# Notebook: an antibody Fv against an XRE family transcriptional regulator

The target was an XRE family transcriptional regulator from Bacteroidota, possibly only one domain of it. Such proteins typically bind DNA through a helix-turn-helix fold.

Target sequence: MDEIYKTKAIFRIEYELIFNIKGLRGERGWSQEVLSGKMGLAENFVGKCESLDQPEKYNLRHLGILKKVFGLKSLDDFFPNGIPKDEQIVIHYKKYLRKRLTGLIRN

The binder was an antibody Fv, a VH paired with a VL. Residues are numbered sequentially along each chain.

Starting design: VH: EVQLVESGGGLVQPGGSLRLSCAASGFTISEYIMHWVRQAPGKGLEWVAYIIASRGYTSYADSVKGRFTISADTSKNTAYLQMNSLRAEDTAVYYCARDDDDGDHYFDYWGQGTLVTVSS VL: DIQMTQSPSSLSASVGDRVTITCRASQSTGFYLAWYQQKPGKAPKLLIYSFGKLASGVPSRFSGSRSGTDFTLTISSLQPEDFATYYCQQYYPFDNIWTFGQGTKVEIK

Computed backbone of the complex, before any changes:
């Protein structure tokens, strides 16, 4: 019944950061592997960060690297609509889609 | 071939109720998010609600919250919209639409729509 | 809430013309924007997703682009079958809200 979708609790800021970095690489036509390479990290690193089934997350060092790689003026540019509310959210996401960022925020 | 067929539209008085159906074929709704989108005559498109069919998790536009209930029966491969306390402004063609949740939340397939008219 | 303002509301053009339709978001949607075509009496049909990716079976004369919060649908050489109303739609994943532009009706002269 629920084997296609799973739930995960995540802080809103973490979820938005993943989507915003995905958007920044998408605008440039970069695959997950290309961005991982530009970061100087393992080829699968970005893919793992974008998968809600994987534990990998972007940390502060990575944001410094990504600022340079994307040519951003400020770390605020990772949040084009501002810093989100400090809250934990629950995501309903597809567990079978490897390396894809899926899901919807539970109301 | 992916196909969505809405049914259950008709004429109803204000305050009345109506239940719409969206029968899906060519795919299994349990793998998708199903949406309802409506279009008032001569007007644009307005999102109404979604359901994650496999989980029964739902969300609604503010304009219908508390009055409409979206549901799904995965054994019949069909989504439903129960509309209660209908108002004149609910008059529209109601479409069901599929969201494959493949990294994006756009609507790749739409039904033909069913007309709901709320009038005295 | 993200509002989508579409322009023009209607236009009239000849077969072979280059047609440009603009959709402006009230705040950033990233790349999360789709375009739909709706012919009279028919359901909407997906044309473009992720602002610039063509849906399966959509002719290459359709293209989409983005500059900041401004999104553009271009038909490079208008064909008779392109008579329709076009809608943009944001699907920014954080608000659980799907918002459409008001529509642009394209009429063939």
């Amino acid at each position: 019944m629920d084997e296609i979708y799973k739930t995960k609790a995540i802080f809103r800021i973490e979820y938005e950061l993943i989507f915003n970095i995905k958007g920044l690489r998408g605008e440039r036509g970069w695959s997950q592997e290309v961005l991982s390479g530009k970061m100087g990290l393992a080829e699968n690193f970005v893919g793992k960060c974008e998968s809600l089934d994987q534990p990998e997350k972007y940390n502060l060092r990575h944001l410094g690297i990504l600022k340079k790689v994307f040519g951003l003026k400020s770390l605020d540019d990772f949040f084009p609509n501002g810093i989100p509310k400090d809250e934990q959210i629950v995501i309903h996401y597809k567990k079978y889609l490897r390396k894809r960022l899926t899901g919807l925020i539970r109301n | 071939e992916v196909q969505l067929v809405e049914s259950g539209g008709g004429l109803v008085q204000p305050g009345g109720s109506l239940r719409l159906s969206c029968a899906a074929s060519g795919f299994t709704i349990s793998e998708y998010i199903m949406h309802w989108v409506r279009q008032a005559p001569g007007k644009g498109l307005e999102w109404v609600a979604y359901i994650i069919a496999s989980r029964g998790y739902t969300s609604y536009a503010d304009s219908v919250k508390g009055r409409f209930t979206i549901s799904a029966d995965t054994s019949k491969n069909t989504a439903y919209l129960q509309m209660n306390s209908l108002r004149a402004e609910d008059t529209a063609v109601y479409y069901c639409a599929r969201d494959d949740d493949d990294g994006d939340h756009y609507f790749d397939y739409w039904g033909q729509g069913t007309l709901v008219t709320v009038s005295s | 809430d993200i509002q989508m303002t579409q322009s023009p509301s209607s236009l009239s053009a000849s077969v072979g013309d280059r047609v440009t339709i603009t959709c402006r978001a009230s705040q950033s949607t990233g790349f999360y924007l789709a375009w739909y075509q709706q012919k009279p009496g028919k359901a909407p049909k997906l044309l473009i997703y992720s602002f610039g990716k063509l849906a399966s079976g959509v002719p290459s004369r359709f293209s989409g682009s983005r500059s900041g919060t401004d999104f553009t649908l271009t038909i490079s050489s208008l064909q008779p079958e392109d008579f329709a109303t076009y809608y943009c739609q944001q699907y920014y994943p954080f608000d659980n809200i799907w918002t459409f532009g008001q529509g642009t009706k394209v009429e063939i002269k």

All structures and outcomes here were computed, not measured; every effect on binding is a modelled expectation.

The site combined strands carrying target Y5, H92 and K94, a helical face with Y15, E16, F19, K22, G23 and E27, and a loop with P80 and N81. At the start, VH covered the strands and the tail around L104, while VL covered the helices and loop. The surface was mixed: greasy and aromatic patches lay among charges of both signs. Each candidate below was compared with the working design of its moment.

## VH Y to G at position 57 and D to N at 102; VL F to I at 31 and N to L at 96

Together these four edits gave a large predicted loss, and the starting design stayed the working design. Before them, VH Y57 (CDR-H2) packed against target H92, and VL F31 (CDR-L1) covered K22 and G23. The side chain of VL N96 (CDR-L3) hydrogen-bonded to the backbone of I105, while VH D102 (CDR-H3) was only near R100. The model found no reliable placement for the new candidate, so its contacts cannot be read. Losing an aromatic ring at VH 57 may have contributed, but the edits cannot be separated.

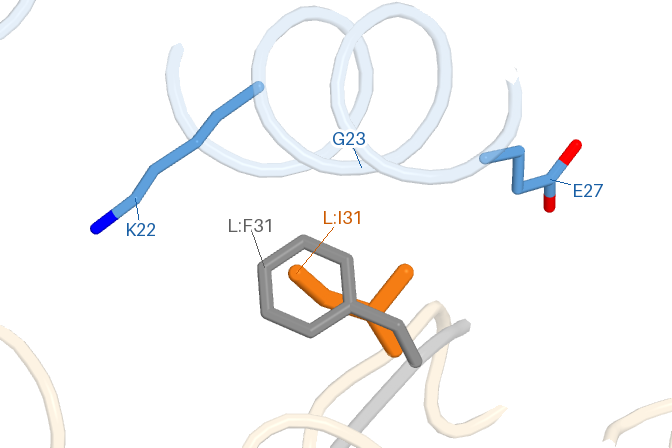
VL F to I at position 31 near target K22, G23 and E27, with the old side chain gray, the new one orange and the target's residues blue. In every panel, a dashed line is a polar contact in that particular model; some don't hold up in repeat predictions, and the text doesn't count them.

## VH S to T at position 59; VL Y to E at 32, Y to L at 92 and F to R at 94

This candidate was a plain predicted loss and was set aside. VL F94 (CDR-L3) had packed on target Y15, E16 and F19, and VL Y32 (CDR-L1) had also leaned on F19. VL Y92 only approached N20 and N81, and VH S59 (CDR-H2) had no steady contact. No dependable new pose emerged. Putting charge at two positions that had faced aromatic F19 probably suited that patch poorly, though the shared result proves neither edit guilty.

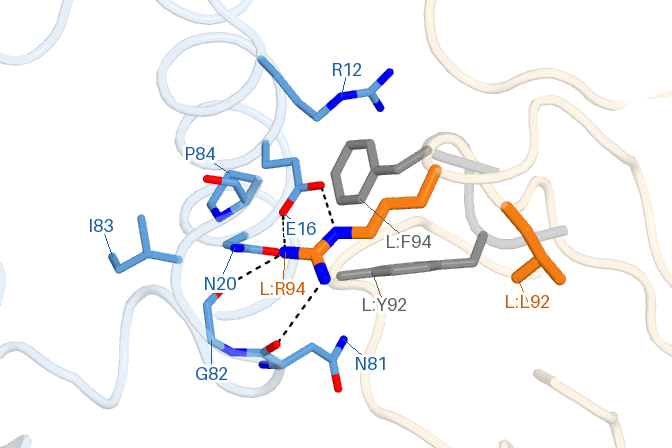
VL F to R at position 94 and Y to L at position 92, with target R12, E16, N20 and N81 among the residues drawn.

## VH Y to M at position 50 and T to L at 58

The pair was predicted to be harmful, plainly though not drastically, and the working design stood. Both positions lie in CDR-H2. Y50 had packed on target L104, whereas T58 had made no steady contact. Afterwards the binder's placement was too uncertain to interpret. Methionine is still hydrophobic, so a simple loss of greasiness does not account for the result; the contacts leave it unexplained.

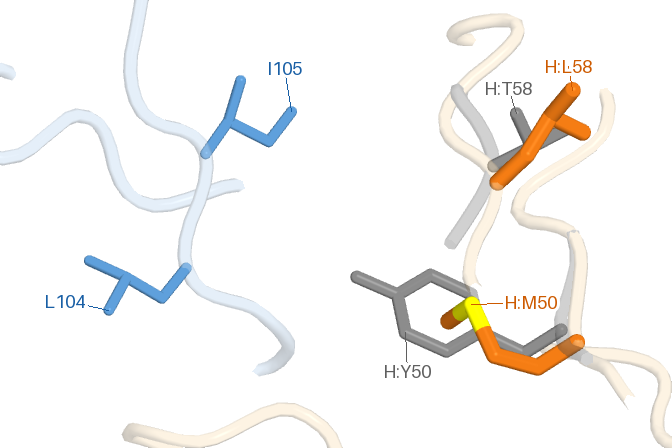
VH Y to M at position 50 and T to L at position 58, near target L104 and I105.

## VH I to N at position 33; VL Y to G at 32

A large predicted loss followed, and neither edit was kept. VH I33 (CDR-H1) had packed on target L104, a match of two greasy side chains, while VL Y32 (CDR-L1) had set its ring against F19. The replacements offered a polar group at one position and no side chain at the other. That loss of hydrophobic surface is a likely cause, but the model gave no trustworthy pose with which to check it or divide the blame.

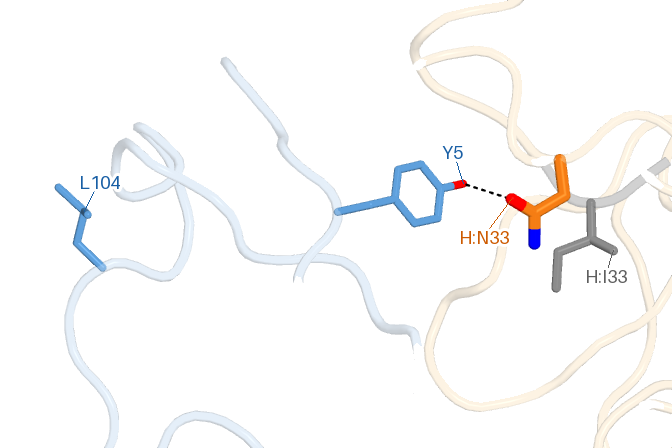
VH I to N at position 33, with target Y5 and L104.

## VH G to Y at position 103 and H to R at 105; VL Y to M at 32 and P to R at 93

Far weaker binding was predicted for this candidate, so the working design did not change. VH H105 (CDR-H3) had packed on target L104, and its side chain had hydrogen-bonded to the backbone of the target's own G103. VH G103 sat close to F19, K22, L101 and T102 without firm contact. In VL, Y32 and P93 had both packed on F19. The new arrangement could not be placed with confidence. Added bulk and positive charge may have fitted badly, but four simultaneous edits hide the main cause.

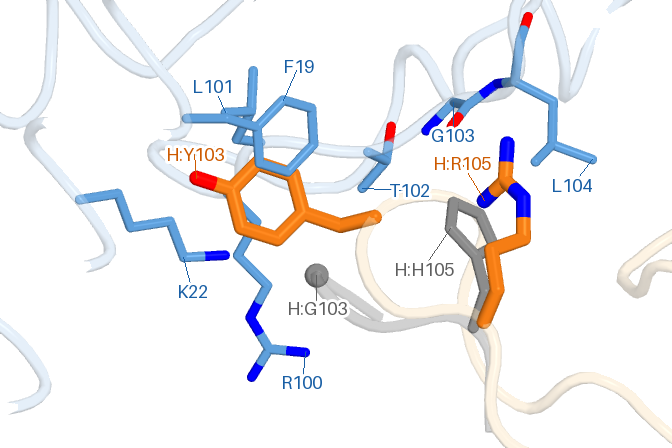
VH G to Y at position 103 and H to R at position 105, laid onto the earlier design's pose, with target F19, K22, G103 and L104 among the residues drawn.

## VH S to V at position 30

On its own, this edit was a plain predicted loss; serine was retained. S30, in CDR-H1, had come near target I4 without packing firmly on it. Valine might seem a natural neighbor for isoleucine, yet the modelled complex lost its reliable pose. The earlier contacts do not explain why.

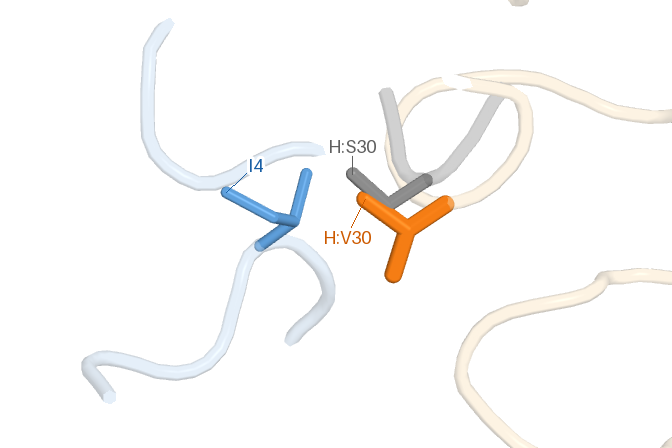
VH S to V at position 30 beside target I4.

## VH E to L at position 31 and R to E at 55; VL T to V at 29 and L to R at 33

These edits brought a plain predicted gain, and all four were carried into the working design. VL R33 (CDR-L1), previously an uninvolved leucine, formed a salt bridge with target E27, a sensible pairing of opposite charges. VH L31 (CDR-H1) packed on E3 instead of I4, while its backbone kept the hydrogen bond to K94. VH E55 (CDR-H2) still packed on Y5, as arginine had, and VL V29 touched nothing steadily. The whole pose shifted, bringing VL F51 onto G23, so no single edit can claim the gain.

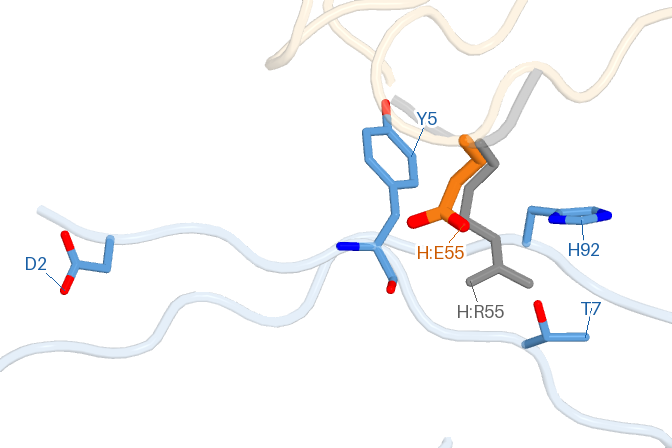
VH R to E at position 55, with target D2, Y5, T7 and H92.

## VL N to D at position 96

This single edit was a large predicted gain, and D96 joined the working design. Position 96 is in CDR-L3. Since the pose shift, N96 had no longer held a steady target contact, and D96 made none either. Elsewhere, VL Q27 packed on target N81, and VL F31 exchanged contacts with L24 and E27 for F19 and K22. Those changes accompanied the gain, but no direct contact at position 96 explains it.

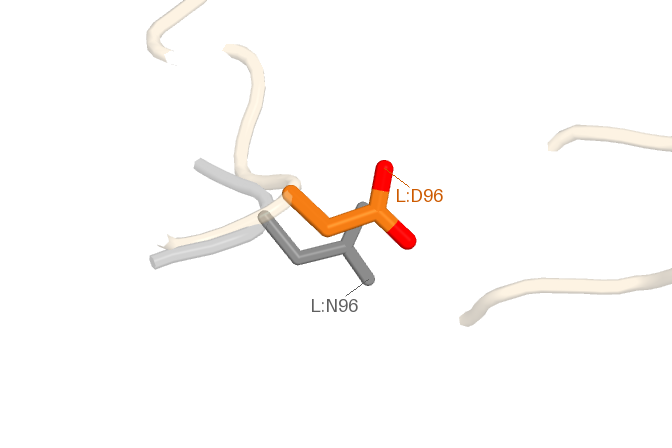
VL N to D at position 96, with no target residue close enough to be drawn.

## VH Y to F at position 32

The edit was predicted to be harmless, with essentially no change, and the working design kept its tyrosine. In CDR-H1, Y32 had only brushed target Y5; phenylalanine stayed near Y5 and came near K94. Both side chains are aromatic, and they differ by one hydroxyl. That group apparently contributed little here.

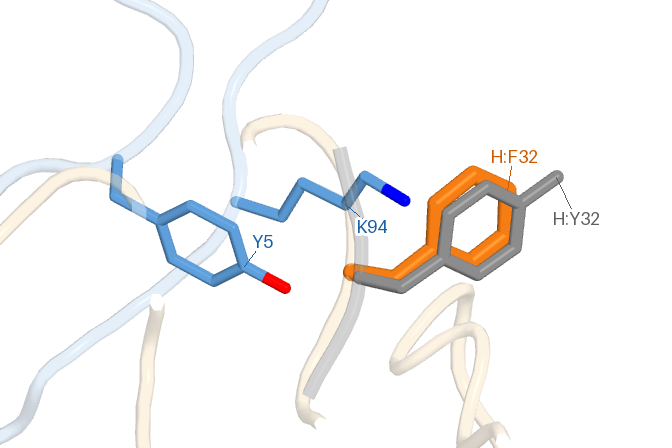
VH Y to F at position 32, with target Y5 and K94.

## VL F to I at position 31

Isoleucine was predicted to be harmful by a plain margin, so F31 remained. This CDR-L1 phenylalanine had packed on target F19, K22 and G23. Isoleucine still reached F19 and K22 but lost G23, and the neighboring VL R33 gave up its salt bridge with E27. Both side chains are hydrophobic, so the shortfall probably reflects the smaller, non-aromatic shape.

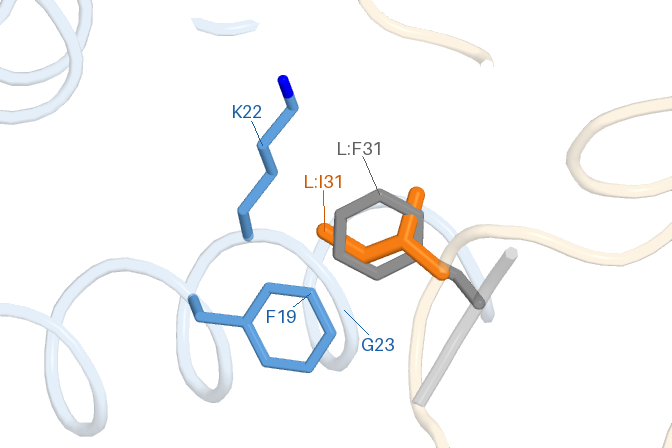
VL F to I at position 31, with target F19, K22 and G23.

## VH Y to F at position 32; VL F to G at 31

The combination gave a large predicted loss and was not carried forward. Because the VH edit alone had been harmless, most of the damage probably came from VL 31. Glycine has no side chain to pack, and it only grazed target F19. Salt bridges from both VL R33 and VL R66 to E27 disappeared. New backbone hydrogen bonds, from VH G103 to K22 and VL G68 to E27, did not compensate.

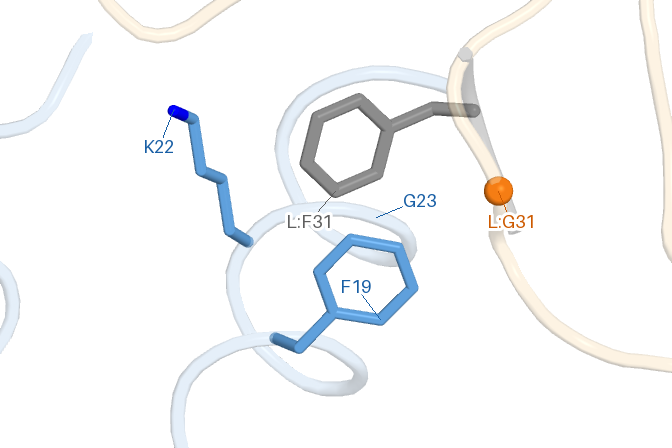
VL F to G at position 31, with target F19, K22 and G23.

## VH Y to E at position 32 and D to Q at 101; VL F to E at 31 and F to T at 51

Much weaker binding was predicted, and the working design was left alone. VH E32 did gain a salt bridge with target K94, and VH Q101 (CDR-H3) packed on K94. However, D101 had packed on and hydrogen-bonded to Y5. VL F31 lost its helical contacts, as did VL F51 (CDR-L2), which had covered G23, G26 and E27. The pose moved too. Removing two aromatic side chains from the helical face is a plausible reason, but the edits were not tested separately here.

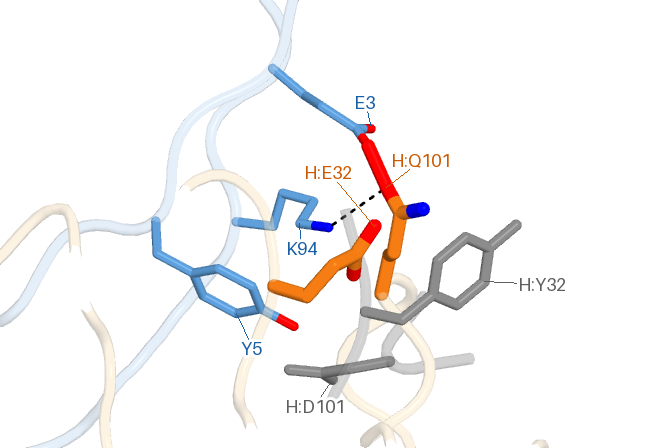
VH D to Q at position 101 and Y to E at position 32, with target E3, Y5 and K94.

## VL F to K at position 51

Lysine alone caused a large predicted loss, so phenylalanine stayed. F51 in CDR-L2 had packed on target G23, G26 and E27; K51 held no steady contact, even with acidic E27 nearby. The pose shifted, VL R33 lost its salt bridge with E27, and VH D101 let go of Y5. The flexible charged chain probably could not replace the ring's hydrophobic packing.

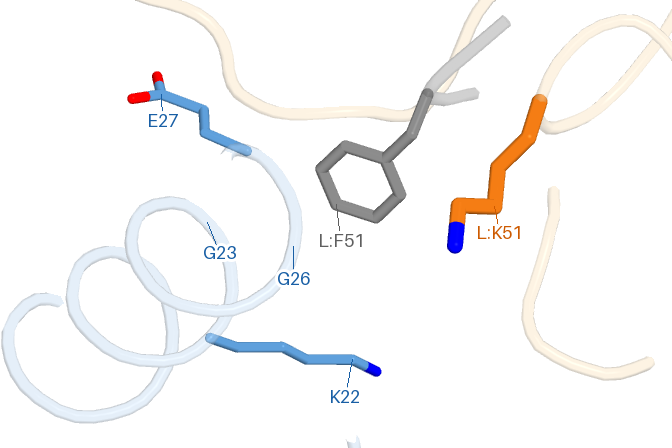
VL F to K at position 51, with target K22, G23, G26 and E27.

## VH L to E at position 31 and S to A at 54

No meaningful change was predicted, and the working design kept L31 and S54. At 31, in CDR-H1, the backbone hydrogen bond to target K94 survived, which may explain the tolerance since it does not depend on the side chain. In CDR-H2, A54 packed on Y5, where serine had only come close. VH D102 gained packing on L97, while VL F94 lost I89.

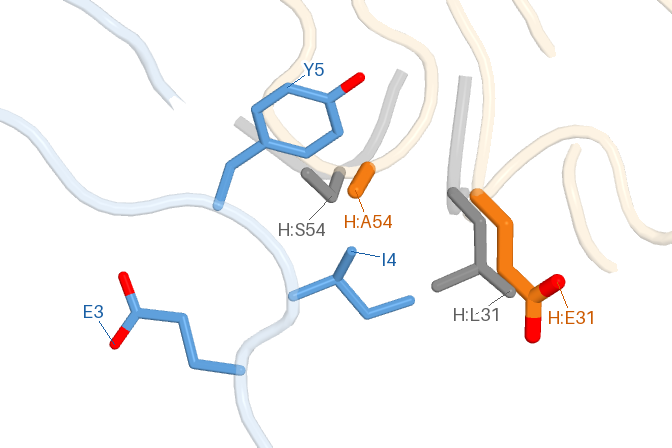
VH L to E at position 31 and S to A at position 54, with target E3, I4 and Y5.

## VH L to I at position 31; VL F to W at 31

The pair was predicted to be helpful, a plain gain, and both edits entered the working design. VL W31 kept the packing on target F19, K22 and G23, and its side chain added a hydrogen bond to the backbone of F19. Tryptophan's larger aromatic surface and polar NH plausibly suited this spot. VH I31 kept its backbone bond to K94 and packed on E3. The edits arrived together, so the credit remains shared.

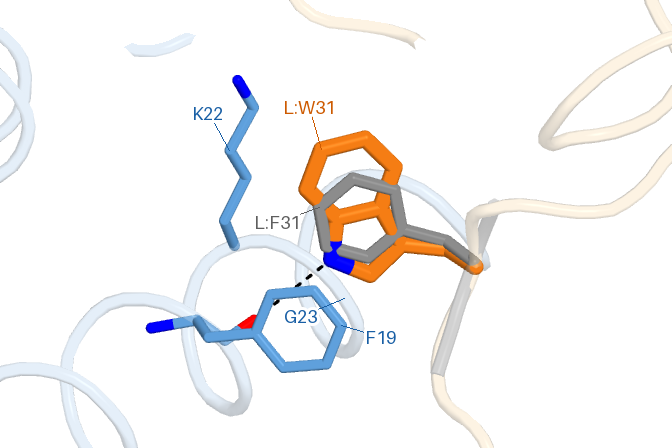
VL F to W at position 31, with target F19, K22 and G23.

## VH S to T at position 30 and G to S at 103

Here the prediction was a plain loss, and both original residues stayed. T30 (CDR-H1) remained merely close to target Y5, as S30 had been. VH S103 (CDR-H3) lost its loose approach to K22. Nearby, VH D100 lost its backbone hydrogen bond to K94 and VH D101 its hydrogen bond to Y5. Replacing glycine may have disturbed the loop, though the pair leaves this unresolved.

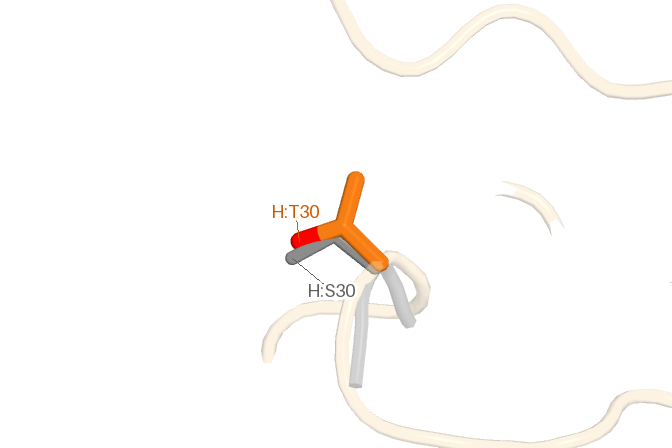
VH S to T at position 30, with no target residue close enough to be drawn.

## VH E to G at position 55 and D to E at 100; VL W to F at 31 and R to F at 33

This last candidate was a large predicted loss, and the working design was unchanged. VH G55 no longer packed on target Y5. VH E100 kept the backbone hydrogen bond to K94 but not the salt bridge that D100 had made. VL F31 lost W31's bond to the F19 backbone, and VL F33 could not pair with E27. VL F51 also came away from the helix. Losing two charge pairings is a reasonable explanation, but not one the combined edits can prove.

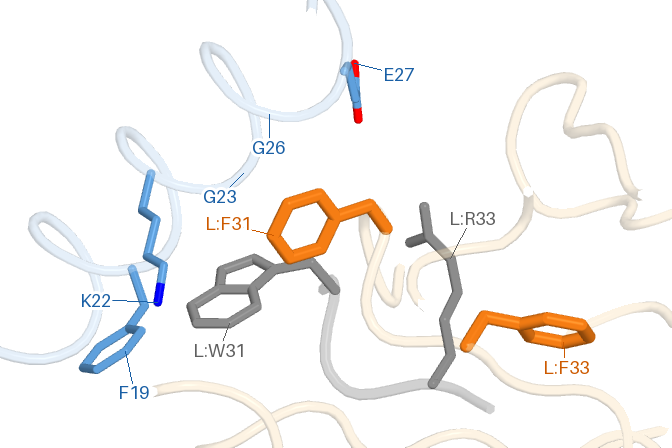
VL W to F at position 31 and R to F at position 33, with target F19, K22, G23, G26 and E27.

## The final design

The overall best was the candidate with VH I31 and VL W31. It also carried VH E55 and VL V29, R33 and D96, and its predicted improvement over the start was large.

Final design: VH: EVQLVESGGGLVQPGGSLRLSCAASGFTISIYIMHWVRQAPGKGLEWVAYIIASEGYTSYADSVKGRFTISADTSKNTAYLQMNSLRAEDTAVYYCARDDDDGDHYFDYWGQGTLVTVSS VL: DIQMTQSPSSLSASVGDRVTITCRASQSVGWYRAWYQQKPGKAPKLLIYSFGKLASGVPSRFSGSRSGTDFTLTISSLQPEDFATYYCQQYYPFDDIWTFGQGTKVEIK

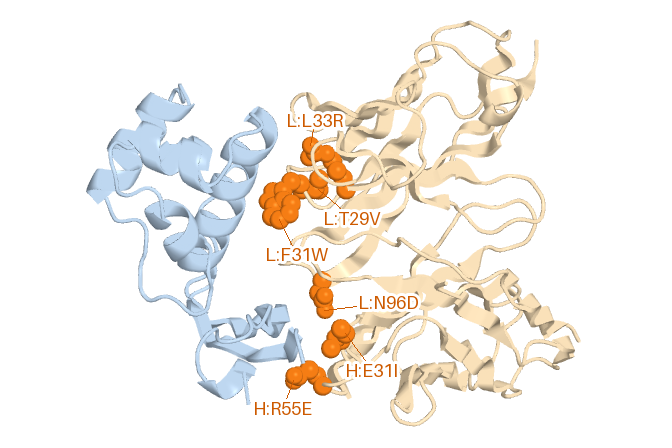
The whole final complex, with the target pale blue, the binder pale orange and the side chains that differ from the start shown as orange spheres.

## What this target wants from a binder

The predictions favor a broad aromatic VL surface against the helical face. Position 31 is the clearest case: isoleucine alone was worse than phenylalanine, glycine did badly beside a harmless edit, and tryptophan appeared in a winning pair. Position 51 also needs its phenylalanine, since lysine alone was costly. VL Y32, Y92, P93 and F94 gather around F19 and are best kept, although their replacements were tested only in groups.

Charge seems to help where it has a partner. VL R33 and R66 face E27, and VH D100 faces K94; the evidence for R33 and D100 comes from combined edits. VH D101 and E55 meet Y5 and are sensible to retain. VL D96 is strongly favored over asparagine, for reasons the contacts do not show.

VH 31 tolerates several side chains while its backbone holds K94, and VH 32 accepts tyrosine or phenylalanine. Serine is the safer choice at VH 30, and glycine at VH 103, though the latter was never tested alone. Above all, the predictions advise against shrinking or charging VL 31 and 51, or leaving E27 and K94 without their opposite charges.